The binder covers a patch of Streptococcus ribulose-phosphate 3-epimerase made up of an exposed β-strand, its neighbors and an adjacent helix. It is a 78-residue minibinder whose first strand pairs with the exposed target strand, while other side chains rest against the helix. All structures and binding effects here are computed rather than measured, so they may be mistaken.

Target sequence: MSNNKIAPSILAADYANFASELKRIEETSAEYVHIDIMDGQFVPNITFGADVVASMRKHSKLVFDCHLMVVNPERFVDAFAQAGADIMTIHAESTLHIHGALQKLKKLA

Starting binder, the first parent sequence: GERKYFLRAERDGDDNRFALTIMTRPDGDDGPWATDAVVVFTLDDDDRPRILSVDYFGDDDSLLTAEEARDIVERLFR

Predicted structure:
Amino acid sequence: MSNNKIAPSILAADYANFASELKRIEETSAEYVHIDIMDGQFVPNITFGADVVASMRKHSKLVFDCHLMVVNPERFVDAFAQAGADIMTIHAESTLHIHGALQKLKKLA
Amino acid sequence: GERKYFLRAERDGDDNRFALTIMTRPDGDDGPWATDAVVVFTLDDDDRPRILSVDYFGDDDSLLTAEEARDIVERLFR
């Protein structure tokens, strides 16, 4: 089932209007939304944090596919899980504490 | 060469399953990254990786071998 999934990215959305952007995605055949979390250190751009994702969650039943492009992502796994992330992807090279990051990701299920 | 690693976890029931995607690119190249391998694994009772599959997409010219992909998971997440 997983190989037929479409995950439009929220990165190009109007960030002042997340609720309407999410409804537009839901009106398509998409089941997923790709959410790029950037901290300005791992990559040279900043997007948004867990509180923004939690607000988005209130307006959508889509599968939230959160990509954490951040240094030391273990600091944020619990917050994004609580915010409603269904999938989390981290970069293993972004932390010196990969075993701890893995243990946090294990709790996502 | 340069490497990047995508470690993916899903909220998908009681058995946590991880996928490590290993992408490579030659040093100094600003071209596209190549996906050389995807290693799917779980954690056993001692929180050590138990590899379920290694999907290897490289060849003789690739920067990463299938054995290296397996070794990365076994050593990095032990």

## Mutant 1: F41M

Binder F41, on strand 3, rests against target L102. What does F41M do?

Computed binding goes down. M41 makes no lasting target contact, suggesting that the rigid ring holds against this leucine better than a flexible chain does.

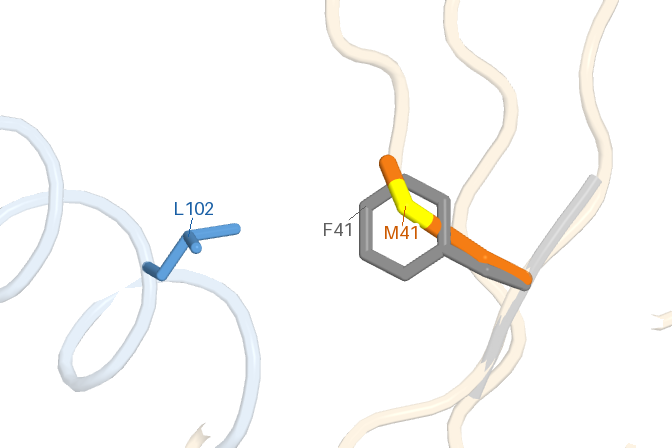
F41M near target L102, with the old side chain gray, the new one orange and the target's residues blue. Dashes in these pictures mark polar contacts in a single prediction; the text goes by what most predictions agree on, which may be fewer bonds.

## Mutant 2: D59A and F77I

In the binder's loops, D59 has no steady target partner, while F77 meets target I98 and L102. How does D59A with F77I fare?

The pair lowers computed binding. I77 keeps L102 but loses I98, so reduced hydrophobic coverage may be responsible, though D59A could contribute.

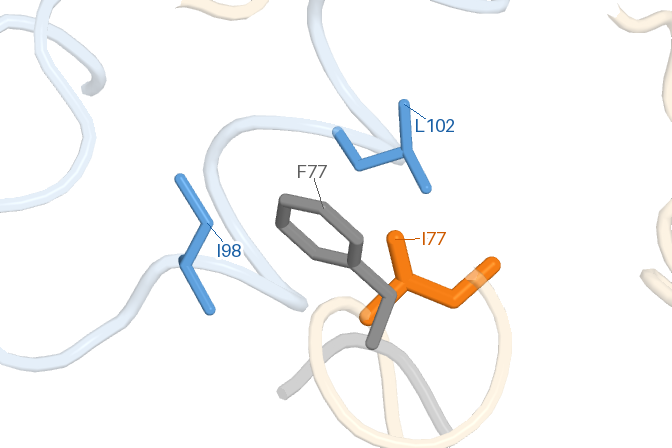
F77I beside target I98 and L102.

## Mutant 3: G13E

Binder loop residue G13 grazes target A109. What follows from G13E?

Computed binding drops sharply, and no reliable bound arrangement emerges. The loop may need glycine's backbone freedom, or may not tolerate another negative charge.

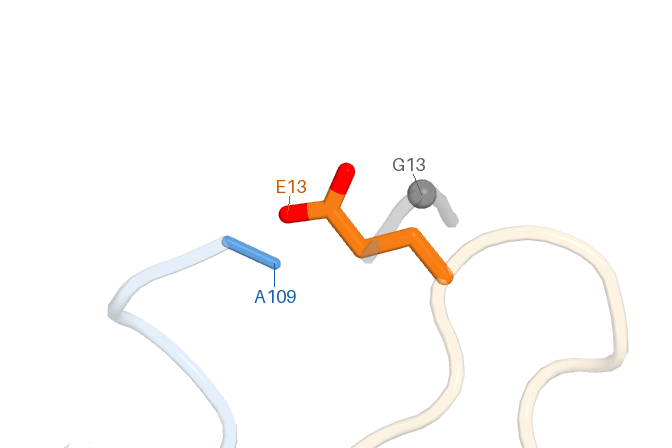
G13E near target A109.

## Mutant 4: R8W

On binder strand 1, R8 forms a salt bridge with target D65 and leans on I87. What is the effect of R8W?

Computed binding goes far down, leaving the binder's placement uncertain. Tryptophan cannot replace the charge pairing, and its bulk may fit poorly.

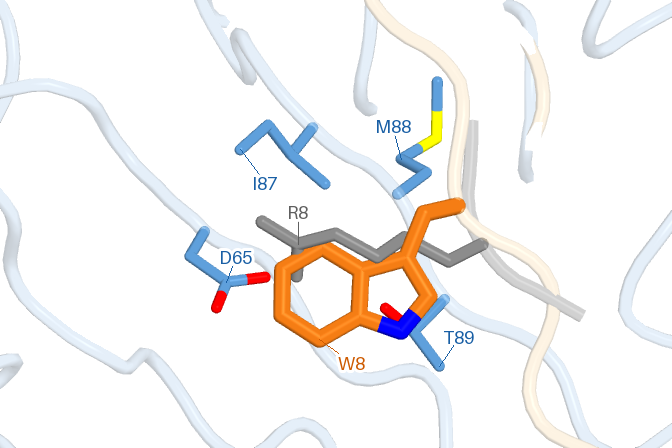
R8W with target D65, I87, M88 and T89.

## Mutant 5: R11Y and R78D

Binder R11, on strand 1, makes a salt bridge and a backbone hydrogen bond with target D86, bonds to the backbone of A81 and A85, and touches L108. The binder's terminal R78 brushes target H99. What happens with R11Y and R78D?

There is a large fall in computed binding. Without a dependable model of the complex, lost polar contacts are only a possible cause, and neither mutation can be singled out.

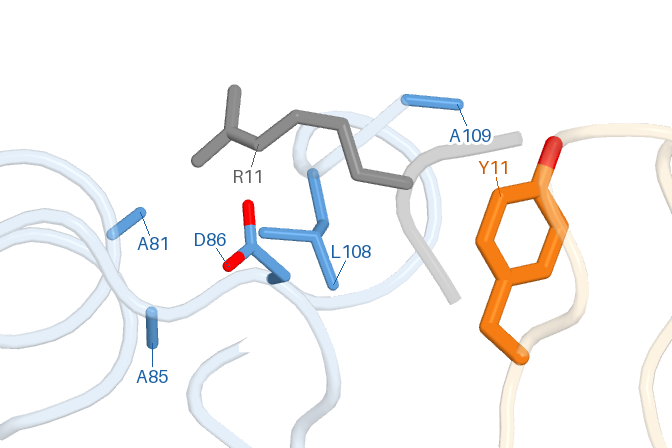
R11Y laid onto the parent's pose, with target A81, A85, D86, L108 and A109.

## Mutant 6: R11Q and L43N

R11Q removes the same charge opposite target D86, and L43N replaces a strand 3 leucine that touches target L102. Which way does computed binding move?

It goes down steeply, and the binder cannot be placed with confidence. Polar asparagine probably suits L102 poorly, but R11Q may also matter.

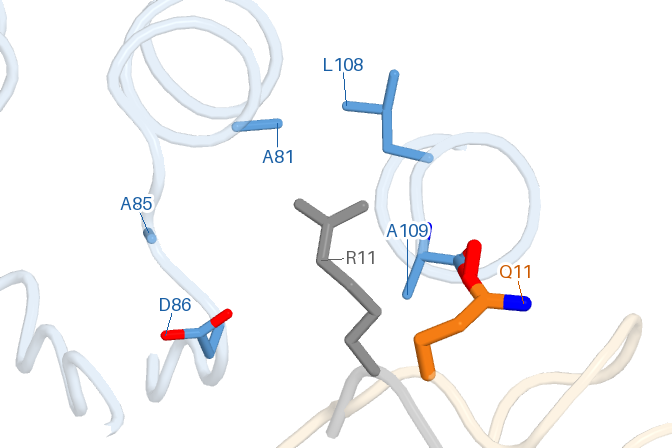
R11Q with target A81, A85, D86, L108 and A109.

## Mutant 7: D14G

Binder D14 sits in a loop with no lasting target contact. Does D14G make a difference?

Computed binding goes up, and D14G joins the parent sequence. G14 has no steady partner either, although binder R78 gains a backbone hydrogen bond to target H99. Local contacts do not explain the gain; glycine may ease the turn.

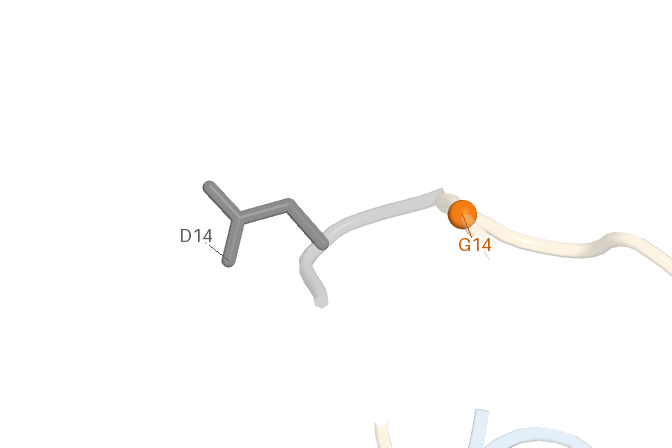
D14G, with the old binder laid onto the new pose and no target residue close enough to draw.

## Mutant 8: F6Q and L7I

On binder strand 1, F6 lies against target H67, T89 and H91, while L7 pairs with the backbone of target I90 and touches I90 and L105. What do F6Q and L7I do together?

They send computed binding far down. Q6 loses H67, I7 shifts its side chain toward target I98 and L102, and binder Y5 loses contacts with target H91 and E93. Packing along the paired strand seems disturbed.

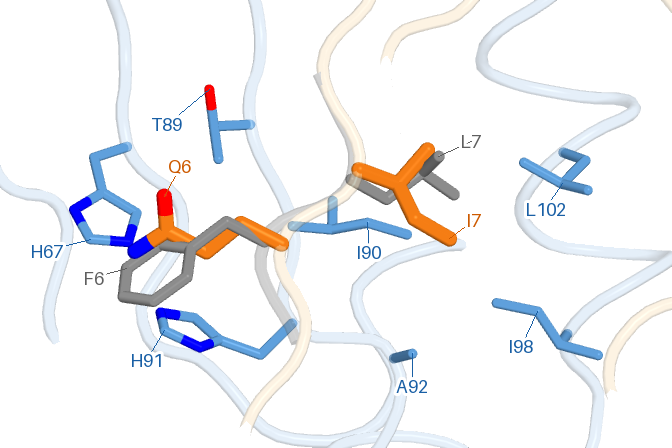
F6Q and L7I with target H67, T89, I90, H91, I98 and L102.

## Mutant 9: L7I and R11P

What if L7I, at the contact with target I90 and L105, comes with R11P, at the polar network around target D86?

Computed binding falls a long way. I7 keeps its backbone bond but now touches target A92, I98 and L102. P11 rests on D86 and L108 without arginine's hydrogen bonds or salt bridge. Either change could contribute.

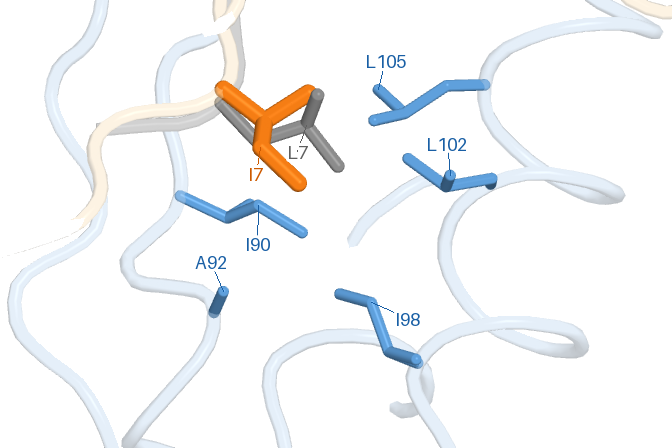
L7I among target I90, A92, I98, L102 and L105.

## Mutant 10: R17S and L43M

Binder R17, on strand 2, just reaches target A109, and binder L43 meets target L102. What comes of R17S with L43M?

The result is lower computed binding. S17 has no stable contact and M43 still touches L102, so the contacts offer little explanation.

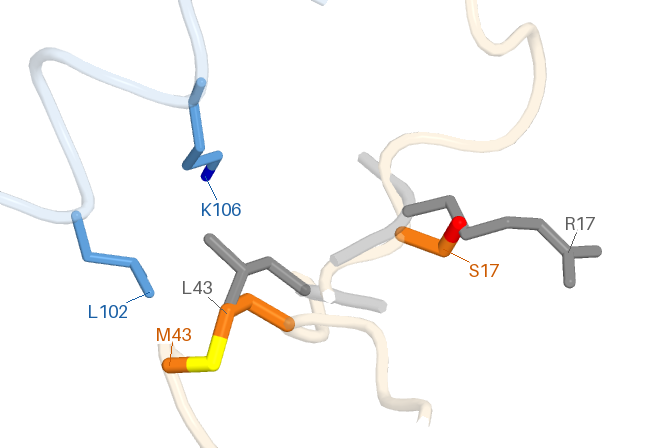
L43M and R17S with target L102 and K106.

## Mutant 11: R11P and N16V

Binder R11 bonds to target D86, and N16, on binder strand 2, touches target K106. How does R11P fare alongside N16V?

Computed binding rises, and both mutations enter the parent sequence. P11 retains only target L108, while V16 reaches K106, L108 and A109. Nonpolar packing at the helix end may outweigh the lost polar bonds. Mutant 9 also carries R11P, so the accompanying mutation evidently matters, but neither change is tested alone.

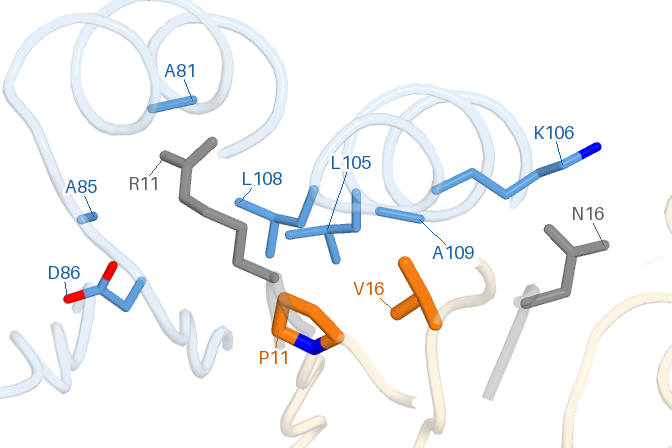
R11P and N16V with target D86, K106, L108 and A109.

## Mutant 12: Y5K and F6Y

On binder strand 1, Y5 contacts target H91, A92 and E93, and F6 covers H67, T89 and H91. What do Y5K and F6Y bring?

Computed binding goes down. K5 gains a salt bridge to E93, but Y6 touches only H91. The added hydroxyl may displace the ring, costing more than the charge pair returns.

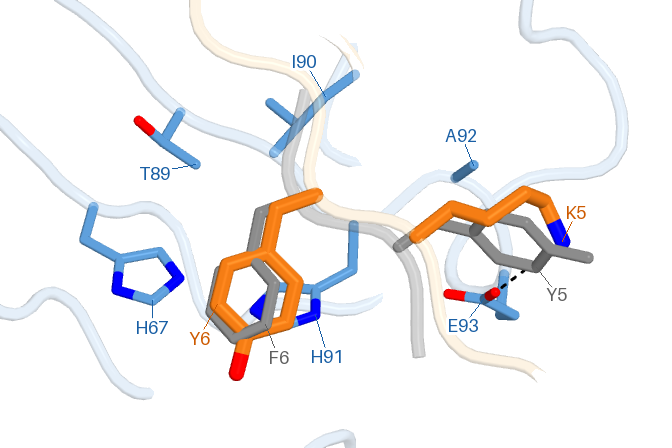
Y5K and F6Y with target H67, T89, H91, A92 and E93.

## Mutant 13: F6Q and L7I

Binder L7 now touches target I90 and L102, while F6 keeps its histidine and threonine partners. How do F6Q and L7I behave in this parent sequence?

Computed binding declines. Q6 again loses target H67, and I7 trades side-chain contact with I90 for A92 and I98, suggesting a similar disturbance to that in mutant 8.

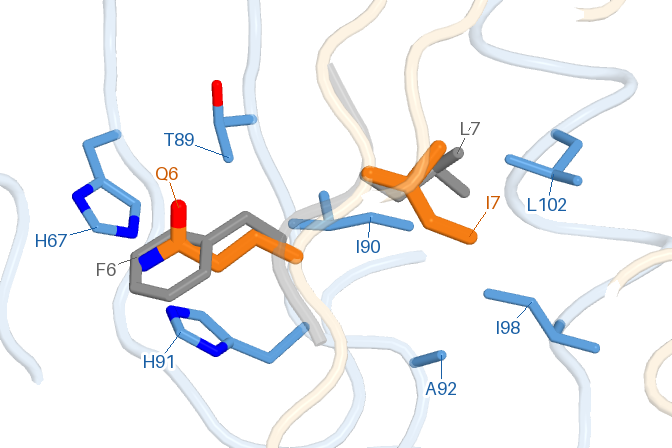
F6Q and L7I with target H67, I90, H91, A92, I98 and L102.

## Mutant 14: F6Q and F18Y

Binder F18, on strand 2, sits against target L102 and L105. What happens when F18Y accompanies F6Q, which replaces the ring beside target H67?

This mutant loses computed binding. Y18 keeps both leucines and adds a hydrogen bond to the L102 backbone, but Q6 holds only target H91, and binder F41 loses L102. The lost packing may outweigh the new bond.

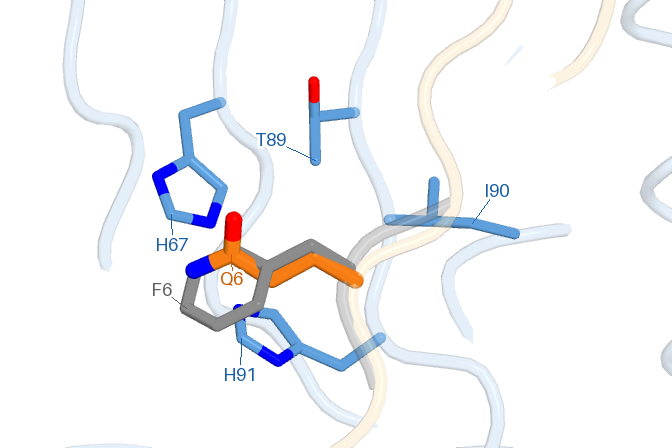
F6Q with target H67, T89, I90 and H91.

## Mutant 15: F6Q and T21I

Binder T21, on strand 2, has no regular target contact. Where does T21I take computed binding when paired with F6Q at the target's histidines?

It goes down. I21 gains no partner and Q6 loses target H67, making position 6 the likelier cause.

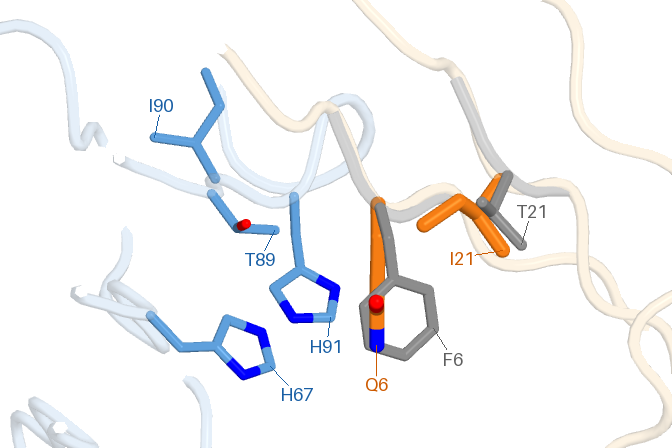
F6Q and T21I with target H67, T89, I90 and H91.

## Mutant 16: F6S

What does F6S alone do to a binder whose ring spans target H67, T89 and H91?

It reduces computed binding. S6 only skims target T89, I90 and H91, and is probably too short to cover this surface.

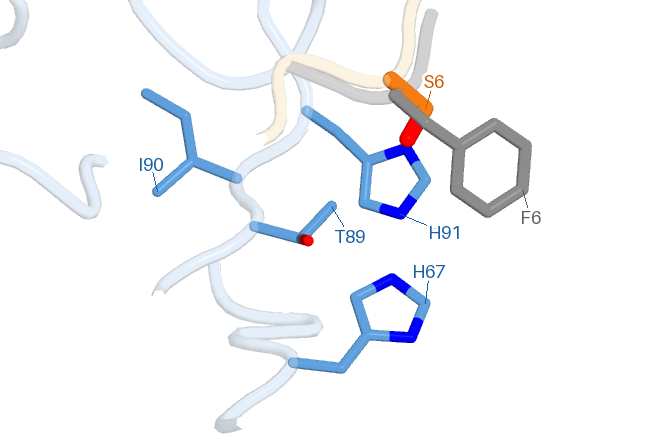
F6S with target H67, T89, I90 and H91.

## Mutant 17: F6Q

And F6Q alone, which offers a longer polar chain to the same target residues?

Computed binding goes down here too. Q6 reaches target T89 and H91 but misses H67, and binder F41 loses target L102. F6Q is thus costly by itself, plausibly because a flat ring fits the histidines better.

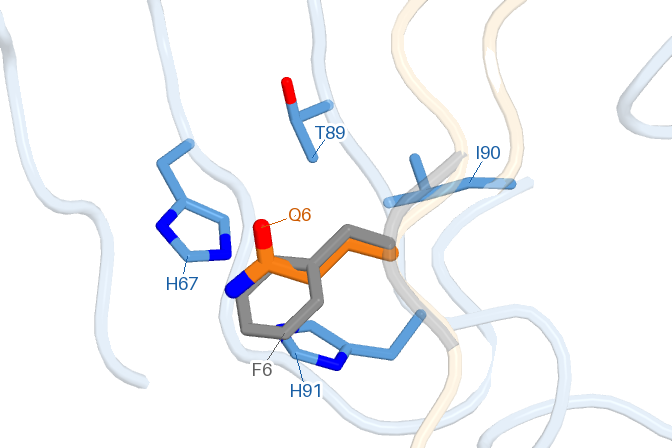
F6Q beside target H67, T89, I90 and H91.

## What the target wants

The best design overall is mutant 11, carrying R11P, D14G and N16V. Its computed binding is far above that of the start, and its interface is predicted with confidence.

Final sequence: GERKYFLRAEPDGGDVRFALTIMTRPDGDDGPWATDAVVVFTLDDDDRPRILSVDYFGDDDSLLTAEEARDIVERLFR

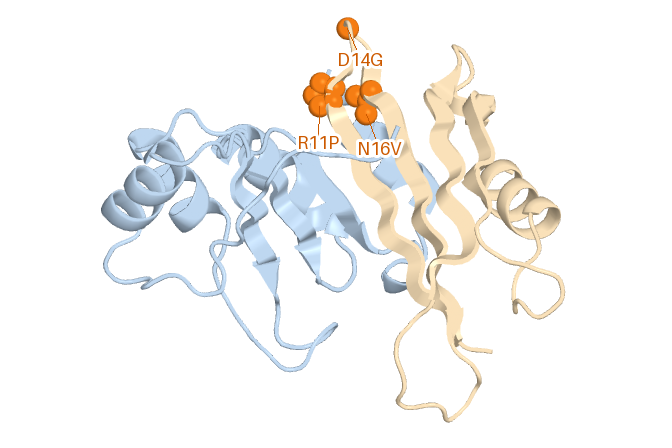
The final complex, with the target pale blue, the binder pale orange and side chains that differ from the start as orange spheres.

The predictions favor a binder strand that pairs through L7 and A9 with the backbone of target I90 and M88. That strand does best with phenylalanine at position 6 against target H67, T89 and H91, and arginine at position 8 opposite target D65. Hydrophobic binder residues F18, F41, L43, L76 and F77 surround target L102. Near the end of that helix, the favored combination is binder P11 with V16, with glycines at loop positions 13 and 14.

The predictions argue against serine or glutamine at binder position 6, tryptophan at 8, glutamate at 13 and methionine at 41. L7I and replacements of L43 or F77 also accompany lower computed binding, though only in paired mutations. An added salt bridge or hydrogen bond does not rescue the mutants that give up packing at position 6.